A nanobody against an Acaryochloris 2',5' RNA ligase family protein

The target was a putative 2',5' RNA ligase family protein from Acaryochloris.

Target sequence: MDRYFLALLPPEDIQEEVCCIQQKFAEQYQSCKALNSPPHITLQPPFDWPPDASTAHPPITALIQGLTAWAHSLQPWPVQLSGFNVFEPRVIYIHVQPTPALLALQTQLQHYCATVWDIRDTRLQSRSFIPHMTVAFRDLTRANFYASWPHFQDRPFEHHFIASCLTLLKHNGQRWETFSQAIFGA

Starting nanobody, numbered sequentially along the chain: QLQLQESGPGLVKPSETLSLTCTVSGGSISDLIYVWSWIRQPPGKGLEWIGHIAFRGITKYNPSLKNRVTISVDTSKNQFSLKLSSVTAADTAVYYCAREDVFKMEYDSRGQGTLVTVSS

Predicted structure:
Amino acid sequence: MDRYFLALLPPEDIQEEVCCIQQKFAEQYQSCKALNSPPHITLQPPFDWPPDASTAHPPITALIQGLTAWAHSLQPWPVQLSGFNVFEPRVIYIHVQPTPALLALQTQLQHYCATVWDIRDTRLQSRSFIPHMTVAFRDLTRANFYASWPHFQDRPFEHHFIASCLTLLKHNGQRWETFSQAIFGA
Amino acid sequence: QLQLQESGPGLVKPSETLSLTCTVSGGSISDLIYVWSWIRQPPGKGLEWIGHIAFRGITKYNPSLKNRVTISVDTSKNQFSLKLSSVTAADTAVYYCAREDVFKMEYDSRGQGTLVTVSS
Repeated sequence: MDRYFLALLPPEDIQEEVCCIQQKFAEQYQSCKALNSPPHITLQPPFDWPPDASTAHPPITALIQGLTAWAHSLQPWPVQLSGFNVFEPRVIYIHVQPTPALLALQTQLQHYCATVWDIRDTRLQSRSFIPHMTVAFRDLTRANFYASWPHFQDRPFEHHFIASCLTLLKHNGQRWETFSQAIFGA
Repeated sequence: QLQLQESGPGLVKPSETLSLTCTVSGGSISDLIYVWSWIRQPPGKGLEWIGHIAFRGITKYNPSLKNRVTISVDTSKNQFSLKLSSVTAADTAVYYCAREDVFKMEYDSRGQGTLVTVSS
């Protein structure tokens, strides 16, 4: 089974800054898993897709075609990144402003994935979407969470960028790579 | 203009199979952002979702009708169909086919409906 997820990616300059923060977590707190993907805002959590050899399941290009058609009806909008927050006790992230446009995008995308592609919801507690850009998770120990968080709690991080495409990422066995992008309308 | 038109017998005997076809014109049944649904309204009751079919042939059915419902697509004729087996008088309803815009999460087009009566 191939693995994919759908996200918004910030522009390269913001990605570089976030990667520097993620690298500090790897070096100082032995939390490396955030480096296995480019910095991103997850819209649809990871899902499985049969390889193209399966005749019982459409190829991934059918999903890409549907996303591309939908993306043409969307307009670019500003995304605001502001400071740091946590999902206690294992995740430290950059706060993403939950604007109406972002919330609607996520809702519509998840509905499409579920209805057309039978992609299951992956979380029992996913009753609400909290947009975020992770800097440390999964391999961040409880001890290192509490050791590191005071250094980030009041640390300034202020950026904005124009969301202009959806990114489909594919797992290569070691890390997540950009596989396809669906560009928003002008 | 997208148009949906239901066709099929208006009278079906108990225990037989109700069979309806929806003909789509002014649009393509293979469009990847839509699902194609059957809904019905029994006399004096609200609308009941029967099921839908997506372009890739994936179906979902109302659990209360599970095992009696088959929805299929014929892309060469731009049609999709409903079969409801082992019908009873409770299956008497106005049946509609509909297109749902999956991203907007609403039906954006619906047929006029066809009354199907289950009677001896």

All structures and binding changes described here were predicted by a computational model, and none was measured.

1. The first candidate carried p.Met105Ala in the binder's CDR3, where methionine had rested against target Thr107 and His111. The predicted outcome was a loss of affinity, so the starting design remained the baseline. The variant could not be placed reliably on the target, but a methyl group was probably too short to cover the surface that methionine had reached.

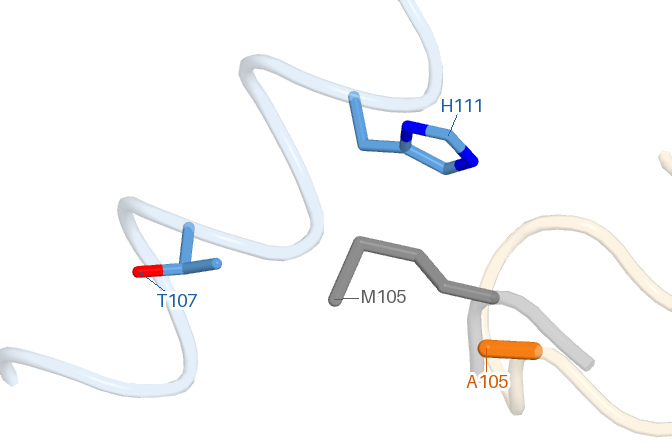
The p.Met105Ala site, with the old side chain in gray, the new one in orange, and target Thr107 and His111 in blue. Here and below, any dashes link polar atoms that lie close in one sampled model; the discussion ignores those that don't recur across predictions.

2. The substitution p.Val102Asn changed a CDR3 valine nestled among target His111, Tyr112, Thr115 and Val116. The mutant was expected to bind less avidly than the baseline. No dependable model of the complex emerged. Asparagine is not much larger than valine, so the likelier problem was the cost of burying a polar amide against a largely nonpolar patch.

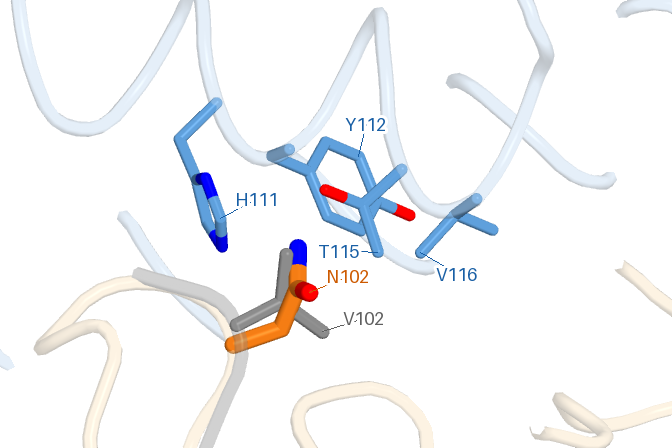
The p.Val102Asn site with target His111, Tyr112, Thr115 and Val116.

3. In p.Asp31Leu + p.Met105Ala, a CDR1 aspartate with no persistent target contact was replaced along with the methionine that lay on target Thr107 and His111. The predicted complex was weaker than the baseline's. Its geometry was uncertain, and with leucine untested alone, it showed only that Leu31 did not make up for the alanine.

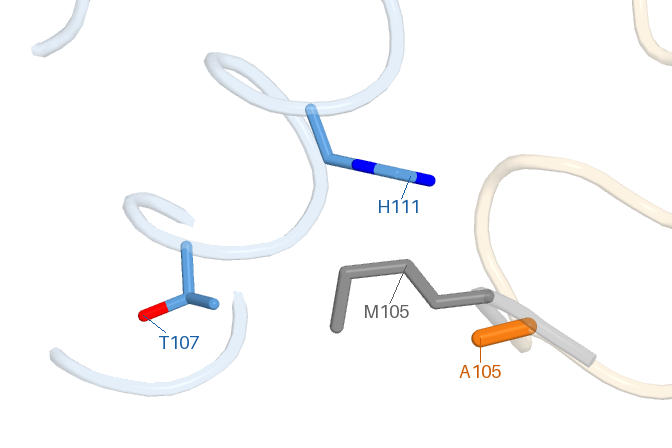
The p.Met105Ala half of the pair, with target Thr107 and His111.

4. Next came p.Arg56Ile + p.Glu100Tyr. Arg56 in CDR2 had leaned on target His57, Pro58 and Trp117, while Glu100 in CDR3 had hydrogen-bonded to target His111. The binder showed a large gain in predicted affinity and became the baseline. Ile56 kept the contacts with Pro58 and Trp117, and Tyr100 both hydrogen-bonded to His111 and packed against it. A compact hydrocarbon plausibly suited the proline and indole rings, and a phenol offered histidine a flat face as well as a polar partner, but neither substitution could be credited separately.

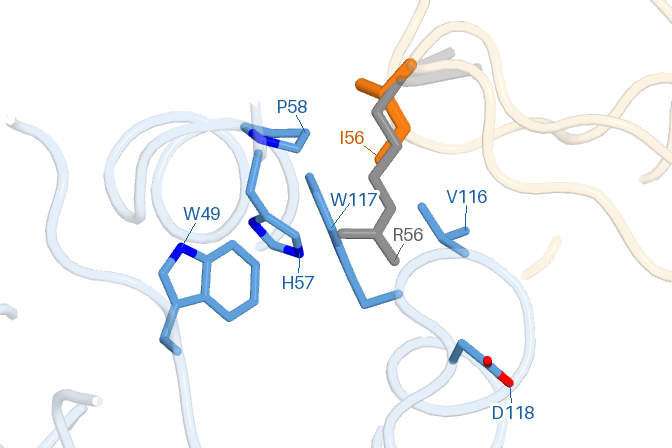
The p.Arg56Ile site with nearby target residues, including His57, Pro58 and Trp117.

5. With p.Tyr100Ser, the binder gave up the side chain that had both bonded to and lain against target His111. Predicted binding moved downward. Serine made no lasting target contact, presumably because its hydroxyl sat too close to the backbone to reach the histidine. Binder Leu32 picked up contact with target Gly66 and a backbone hydrogen bond to target Tyr112, which did not compensate.

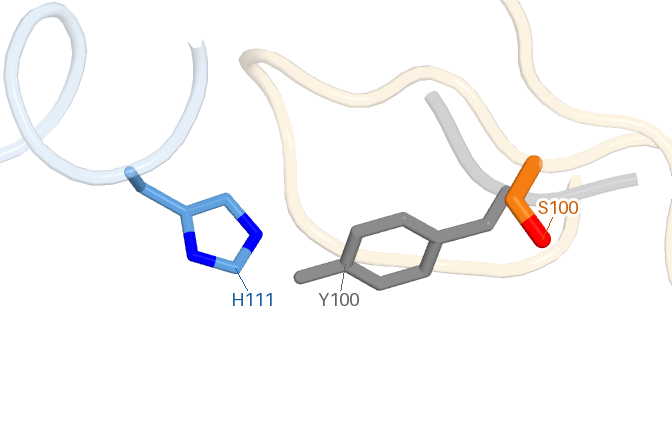
The p.Tyr100Ser site with target His111.

6. The substitution p.Phe103Trp enlarged a CDR3 ring that sat against target Trp70, Gln108 and Tyr112, in a residue whose backbone hydrogen-bonded to Gln108. The prediction was essentially no change in affinity, and the baseline kept phenylalanine. Tryptophan preserved those interactions and also reached target Leu67 and Leu109, while binder Leu32 met target Gly66. The site apparently had room for a larger aromatic, although the added contacts brought no clear benefit.

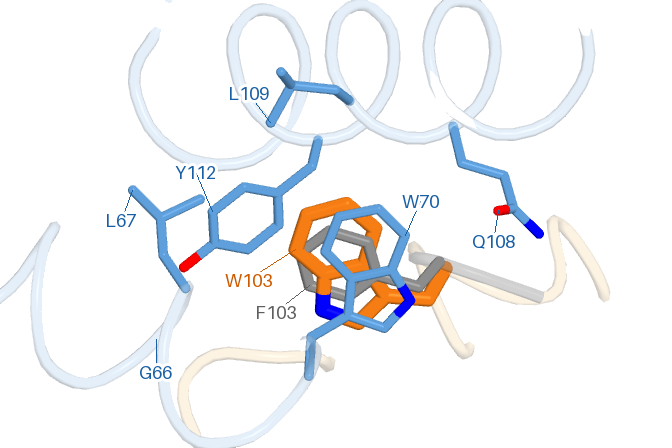
The p.Phe103Trp site with target Gly66, Leu67, Trp70, Gln108, Leu109 and Tyr112.

7. The pair p.His52Thr + p.Met105Ser altered a CDR2 histidine that grazed target Thr115 and the methionine covering target Thr107 and His111. This mutant was expected to bind less avidly than the baseline. Thr52 had no stable contact, and Ser105 only brushed His111. Binder Tyr100 also lost its hold on His111, and Phe103 its backbone bond to target Gln108, though Leu32 gained contacts with target Gly66 and Tyr112. Shortening residue 105 may have loosened CDR3, consistent with the alanine result, but threonine could have contributed too.

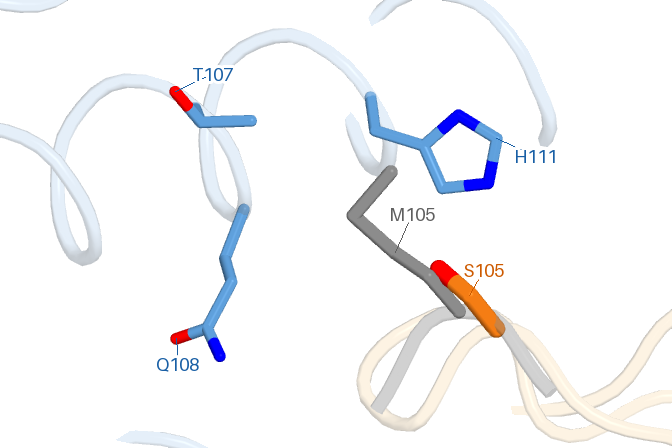
The p.Met105Ser site with target Thr107, Gln108 and His111.

8. The candidate p.Lys60Thr replaced a CDR2 lysine that made only glancing contact with target Ala114 and Thr115. With threonine there, the complex was predicted to be far weaker. It had no trustworthy bound arrangement, and the lysine's sparse contacts did not explain so large an effect.

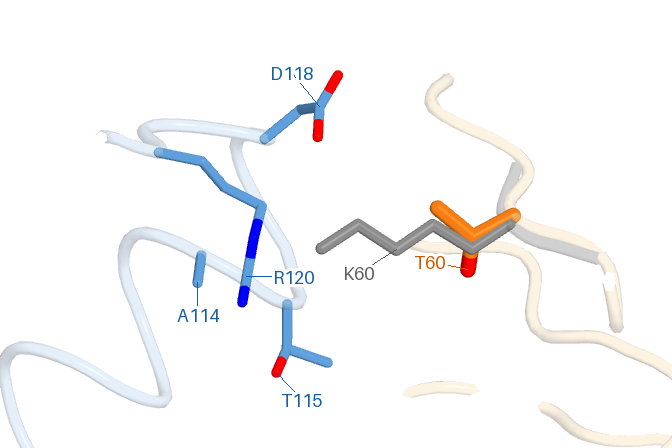
The p.Lys60Thr variant laid onto the earlier design's pose, with target Ala114, Thr115, Asp118 and Arg120.

9. In p.Lys60Leu, the same lysine beside target Ala114 and Thr115 gave way to a hydrophobic side chain. Computed binding fell steeply from the baseline. Leucine skimmed those residues and target Asp118 and Arg120. Binder Phe103 shifted toward target Leu74, losing its contacts with Trp70 and Tyr112 and its backbone bond to Gln108, while binder Leu32 and Val35 gained packing. With Asp118 nearby, the missing positive charge was a plausible cause common to threonine and leucine.

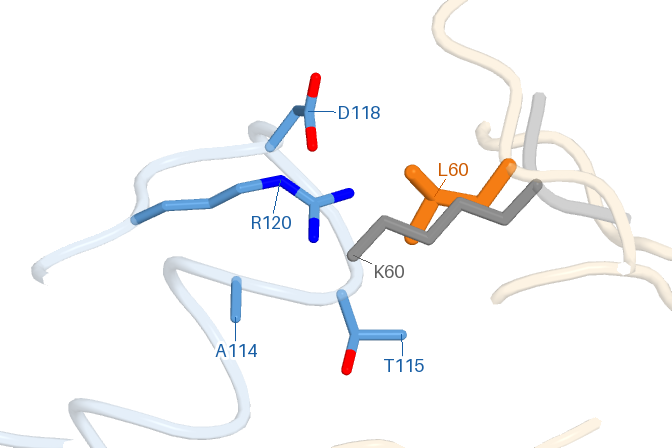
The p.Lys60Leu site with target Ala114, Thr115, Asp118 and Arg120.

10. The combination p.Ile56Arg + p.Lys60Tyr restored arginine where isoleucine had touched target Pro58 and Trp117, and replaced the lysine near target Ala114 and Thr115 with an aromatic residue. The predicted outcome was a large loss of affinity. The binder could not be positioned with confidence, and this candidate alone could not divide the loss between its substitutions.

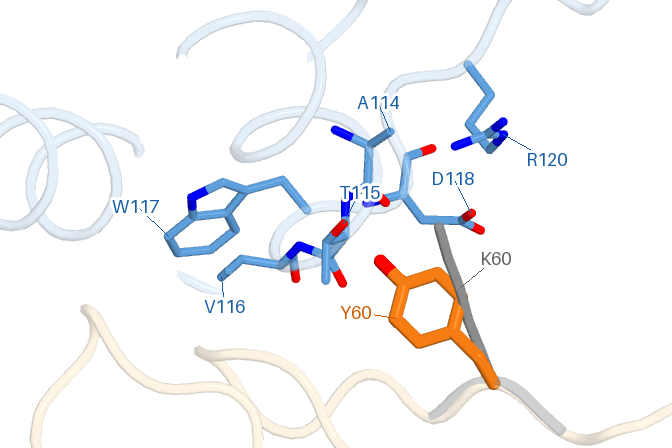
The p.Lys60Tyr site, with the variant laid onto the earlier design's pose beside target residues including Ala114, Thr115, Asp118 and Arg120.

11. On its own, p.Lys60Tyr kept binder Ile56 and changed only the lysine that brushed target Ala114 and Thr115. The mutant was expected to bind far less avidly than the baseline. Again there was no reliable structure, but tyrosine alone was enough for a large loss. Small polar, aliphatic and aromatic replacements had now fared alike, suggesting a need for lysine's charge, its flexible reach, or both.

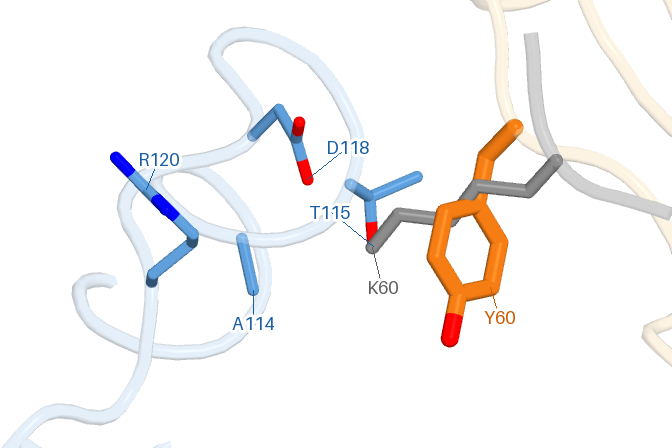
The p.Lys60Tyr site with target Ala114, Thr115, Asp118 and Arg120.

12. The substitution p.His52Tyr exchanged the CDR2 histidine that only just reached target Thr115. The modelled complex was tighter, and this candidate became the baseline. Tyr52 packed against Thr115 and hydrogen-bonded to its backbone, probably because the longer phenol spanned a gap that histidine had left. Binder Leu32 also engaged target Gly66 and Tyr112, but it had done so in losing candidates too, making that a poorer explanation.

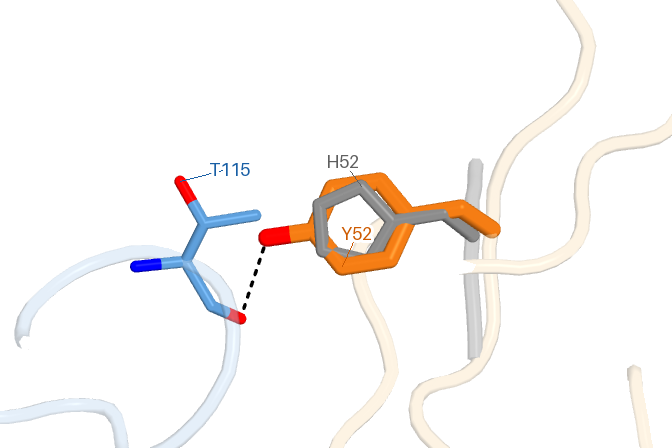
The p.His52Tyr site with target Thr115.

13. The candidate p.Ala54Pro changed a CDR2 alanine lying against target Val116. The binder gained predicted affinity over the baseline, and proline was carried forward. Pro54 still touched Val116, but contacts shifted elsewhere: binder Leu32, Ile33 and Ile56 now met target Gln65, Ala69 and Ala62, respectively. Leu32 lost its backbone bond to target Tyr112, and binder Val35 and Ile58 came away from target Thr115 and Asp118. Proline restricts the backbone and may have held the loop in a shape that seated the binder better.

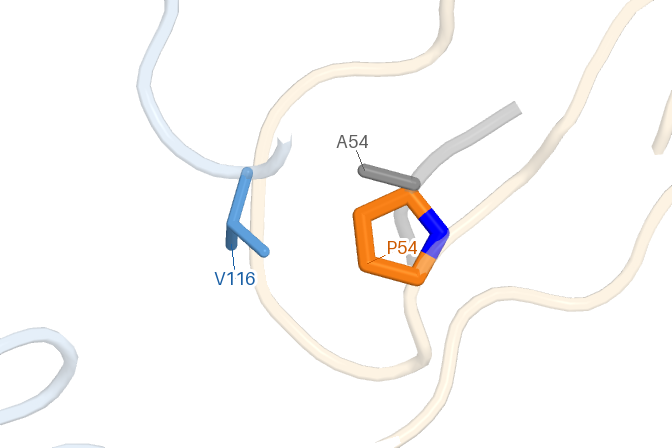
The p.Ala54Pro site with target Val116.

14. With p.Ile56Trp, a bulky ring replaced the isoleucine now resting on target Ala62 and Trp117. Predicted binding went down. Tryptophan touched the same residues, while binder Ile33 lost contact with target Ala69. Binder Lys60 moved away from the like charge of target Arg120, evidently without enough benefit. The indole may have nudged the binder out of position while finding no new partner.

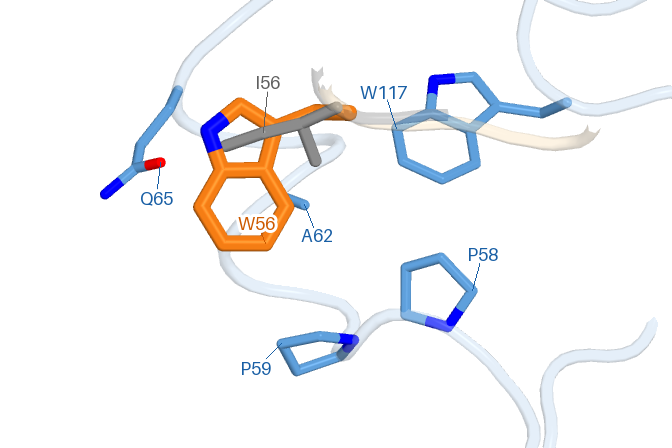
The p.Ile56Trp site with target Pro58, Pro59, Ala62, Gln65 and Trp117.

15. The reversion p.Ile56Arg removed the same isoleucine from target Ala62 and Trp117. The prediction was about the same affinity, so isoleucine stayed. Arginine hydrogen-bonded to target Gln65, and binder Ile58 gained packing against target His57, Pro58 and Asp118. Meanwhile, binder Val102, Phe103 and Met105 lost contact with target His111, Tyr112 and Thr107, respectively, and the changes appeared to cancel. This hinted that Tyr100 had mattered more in candidate 4, although the surrounding sequence had since changed.

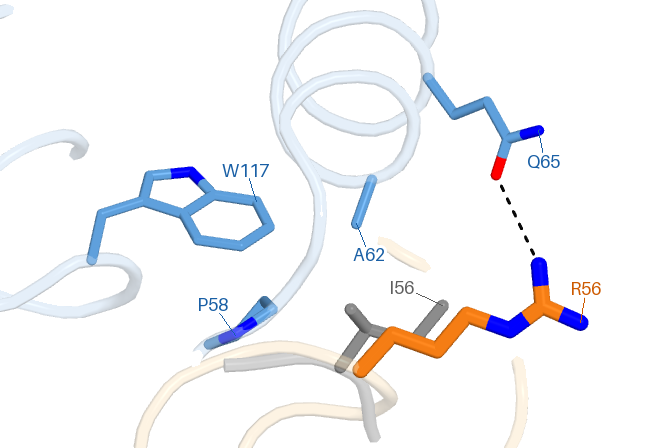
The p.Ile56Arg site with target Pro58, Ala62, Gln65 and Trp117.

16. In p.Tyr100Gln, a flexible amide replaced the tyrosine hydrogen-bonded to target His111. The mutant was expected to bind less avidly than the baseline. Glutamine scarcely reached His111. Binder Val102 traded its packing on that histidine for a backbone hydrogen bond, and Phe103 lost its backbone bond to target Gln108. As with serine, polarity alone seemed insufficient, perhaps because tyrosine's rigid ring was needed to position the bonding group.

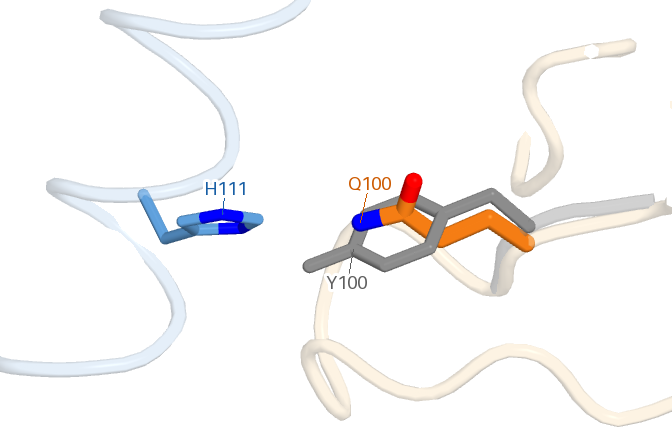
The p.Tyr100Gln site with target His111.

17. The substitution p.Tyr52Trp replaced the tyrosine that lay on target Thr115 and bonded to its backbone. The modelled complex was weaker than the baseline's. Tryptophan kept the packing but lost the hydrogen bond. Binder Leu32 and Val102 also lost contact with target Gly66 and His111, although Ile58 and Phe103 gained contacts. Since both histidine and tryptophan fell short of tyrosine, the well-placed hydroxyl probably mattered more than ring size.

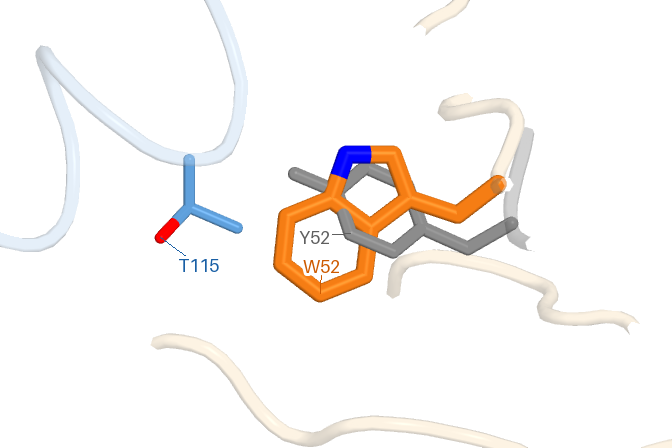
The p.Tyr52Trp site with target Thr115.

The best design was candidate 13, which carried p.His52Tyr + p.Ala54Pro + p.Arg56Ile + p.Glu100Tyr. It was predicted to bind far better than the starting nanobody, with a confidently modelled interface.

Final sequence: QLQLQESGPGLVKPSETLSLTCTVSGGSISDLIYVWSWIRQPPGKGLEWIGYIPFIGITKYNPSLKNRVTISVDTSKNQFSLKLSSVTAADTAVYYCARYDVFKMEYDSRGQGTLVTVSS

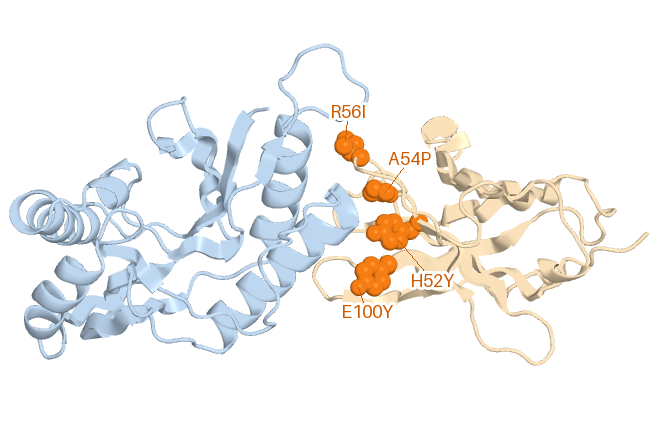
The whole final complex, with the target in pale blue, the binder in pale orange and the side chains that differ from the start as orange spheres.

The predictions favored a binder that gripped the target helix spanning Thr107 to Trp117 with both CDR3 and CDR2, while Leu32 and Ile33 of CDR1 lay on the neighbouring helix. In CDR3, that meant tyrosine at 100 to reach target His111, a compact hydrophobe at 102, an aromatic at 103 against target Trp70 and Tyr112, and a long nonpolar side chain at 105. Phenylalanine and tryptophan served about equally at 103.

In CDR2, they favored tyrosine at 52 to bond to the backbone of target Thr115, proline at 54 against target Val116, and either isoleucine or arginine at 56. Binder Ile58, never varied, added a backbone-to-backbone hydrogen bond with Val116. Binder Lys60 was the least forgiving position tried, despite its initially faint contacts, and in the final model it formed a salt bridge with target Asp118 even with Arg120 close by. The predictions argued against replacing that lysine, shortening residue 105, putting asparagine at 102, exchanging Tyr100 for a smaller polar residue, or placing tryptophan at 52 or 56.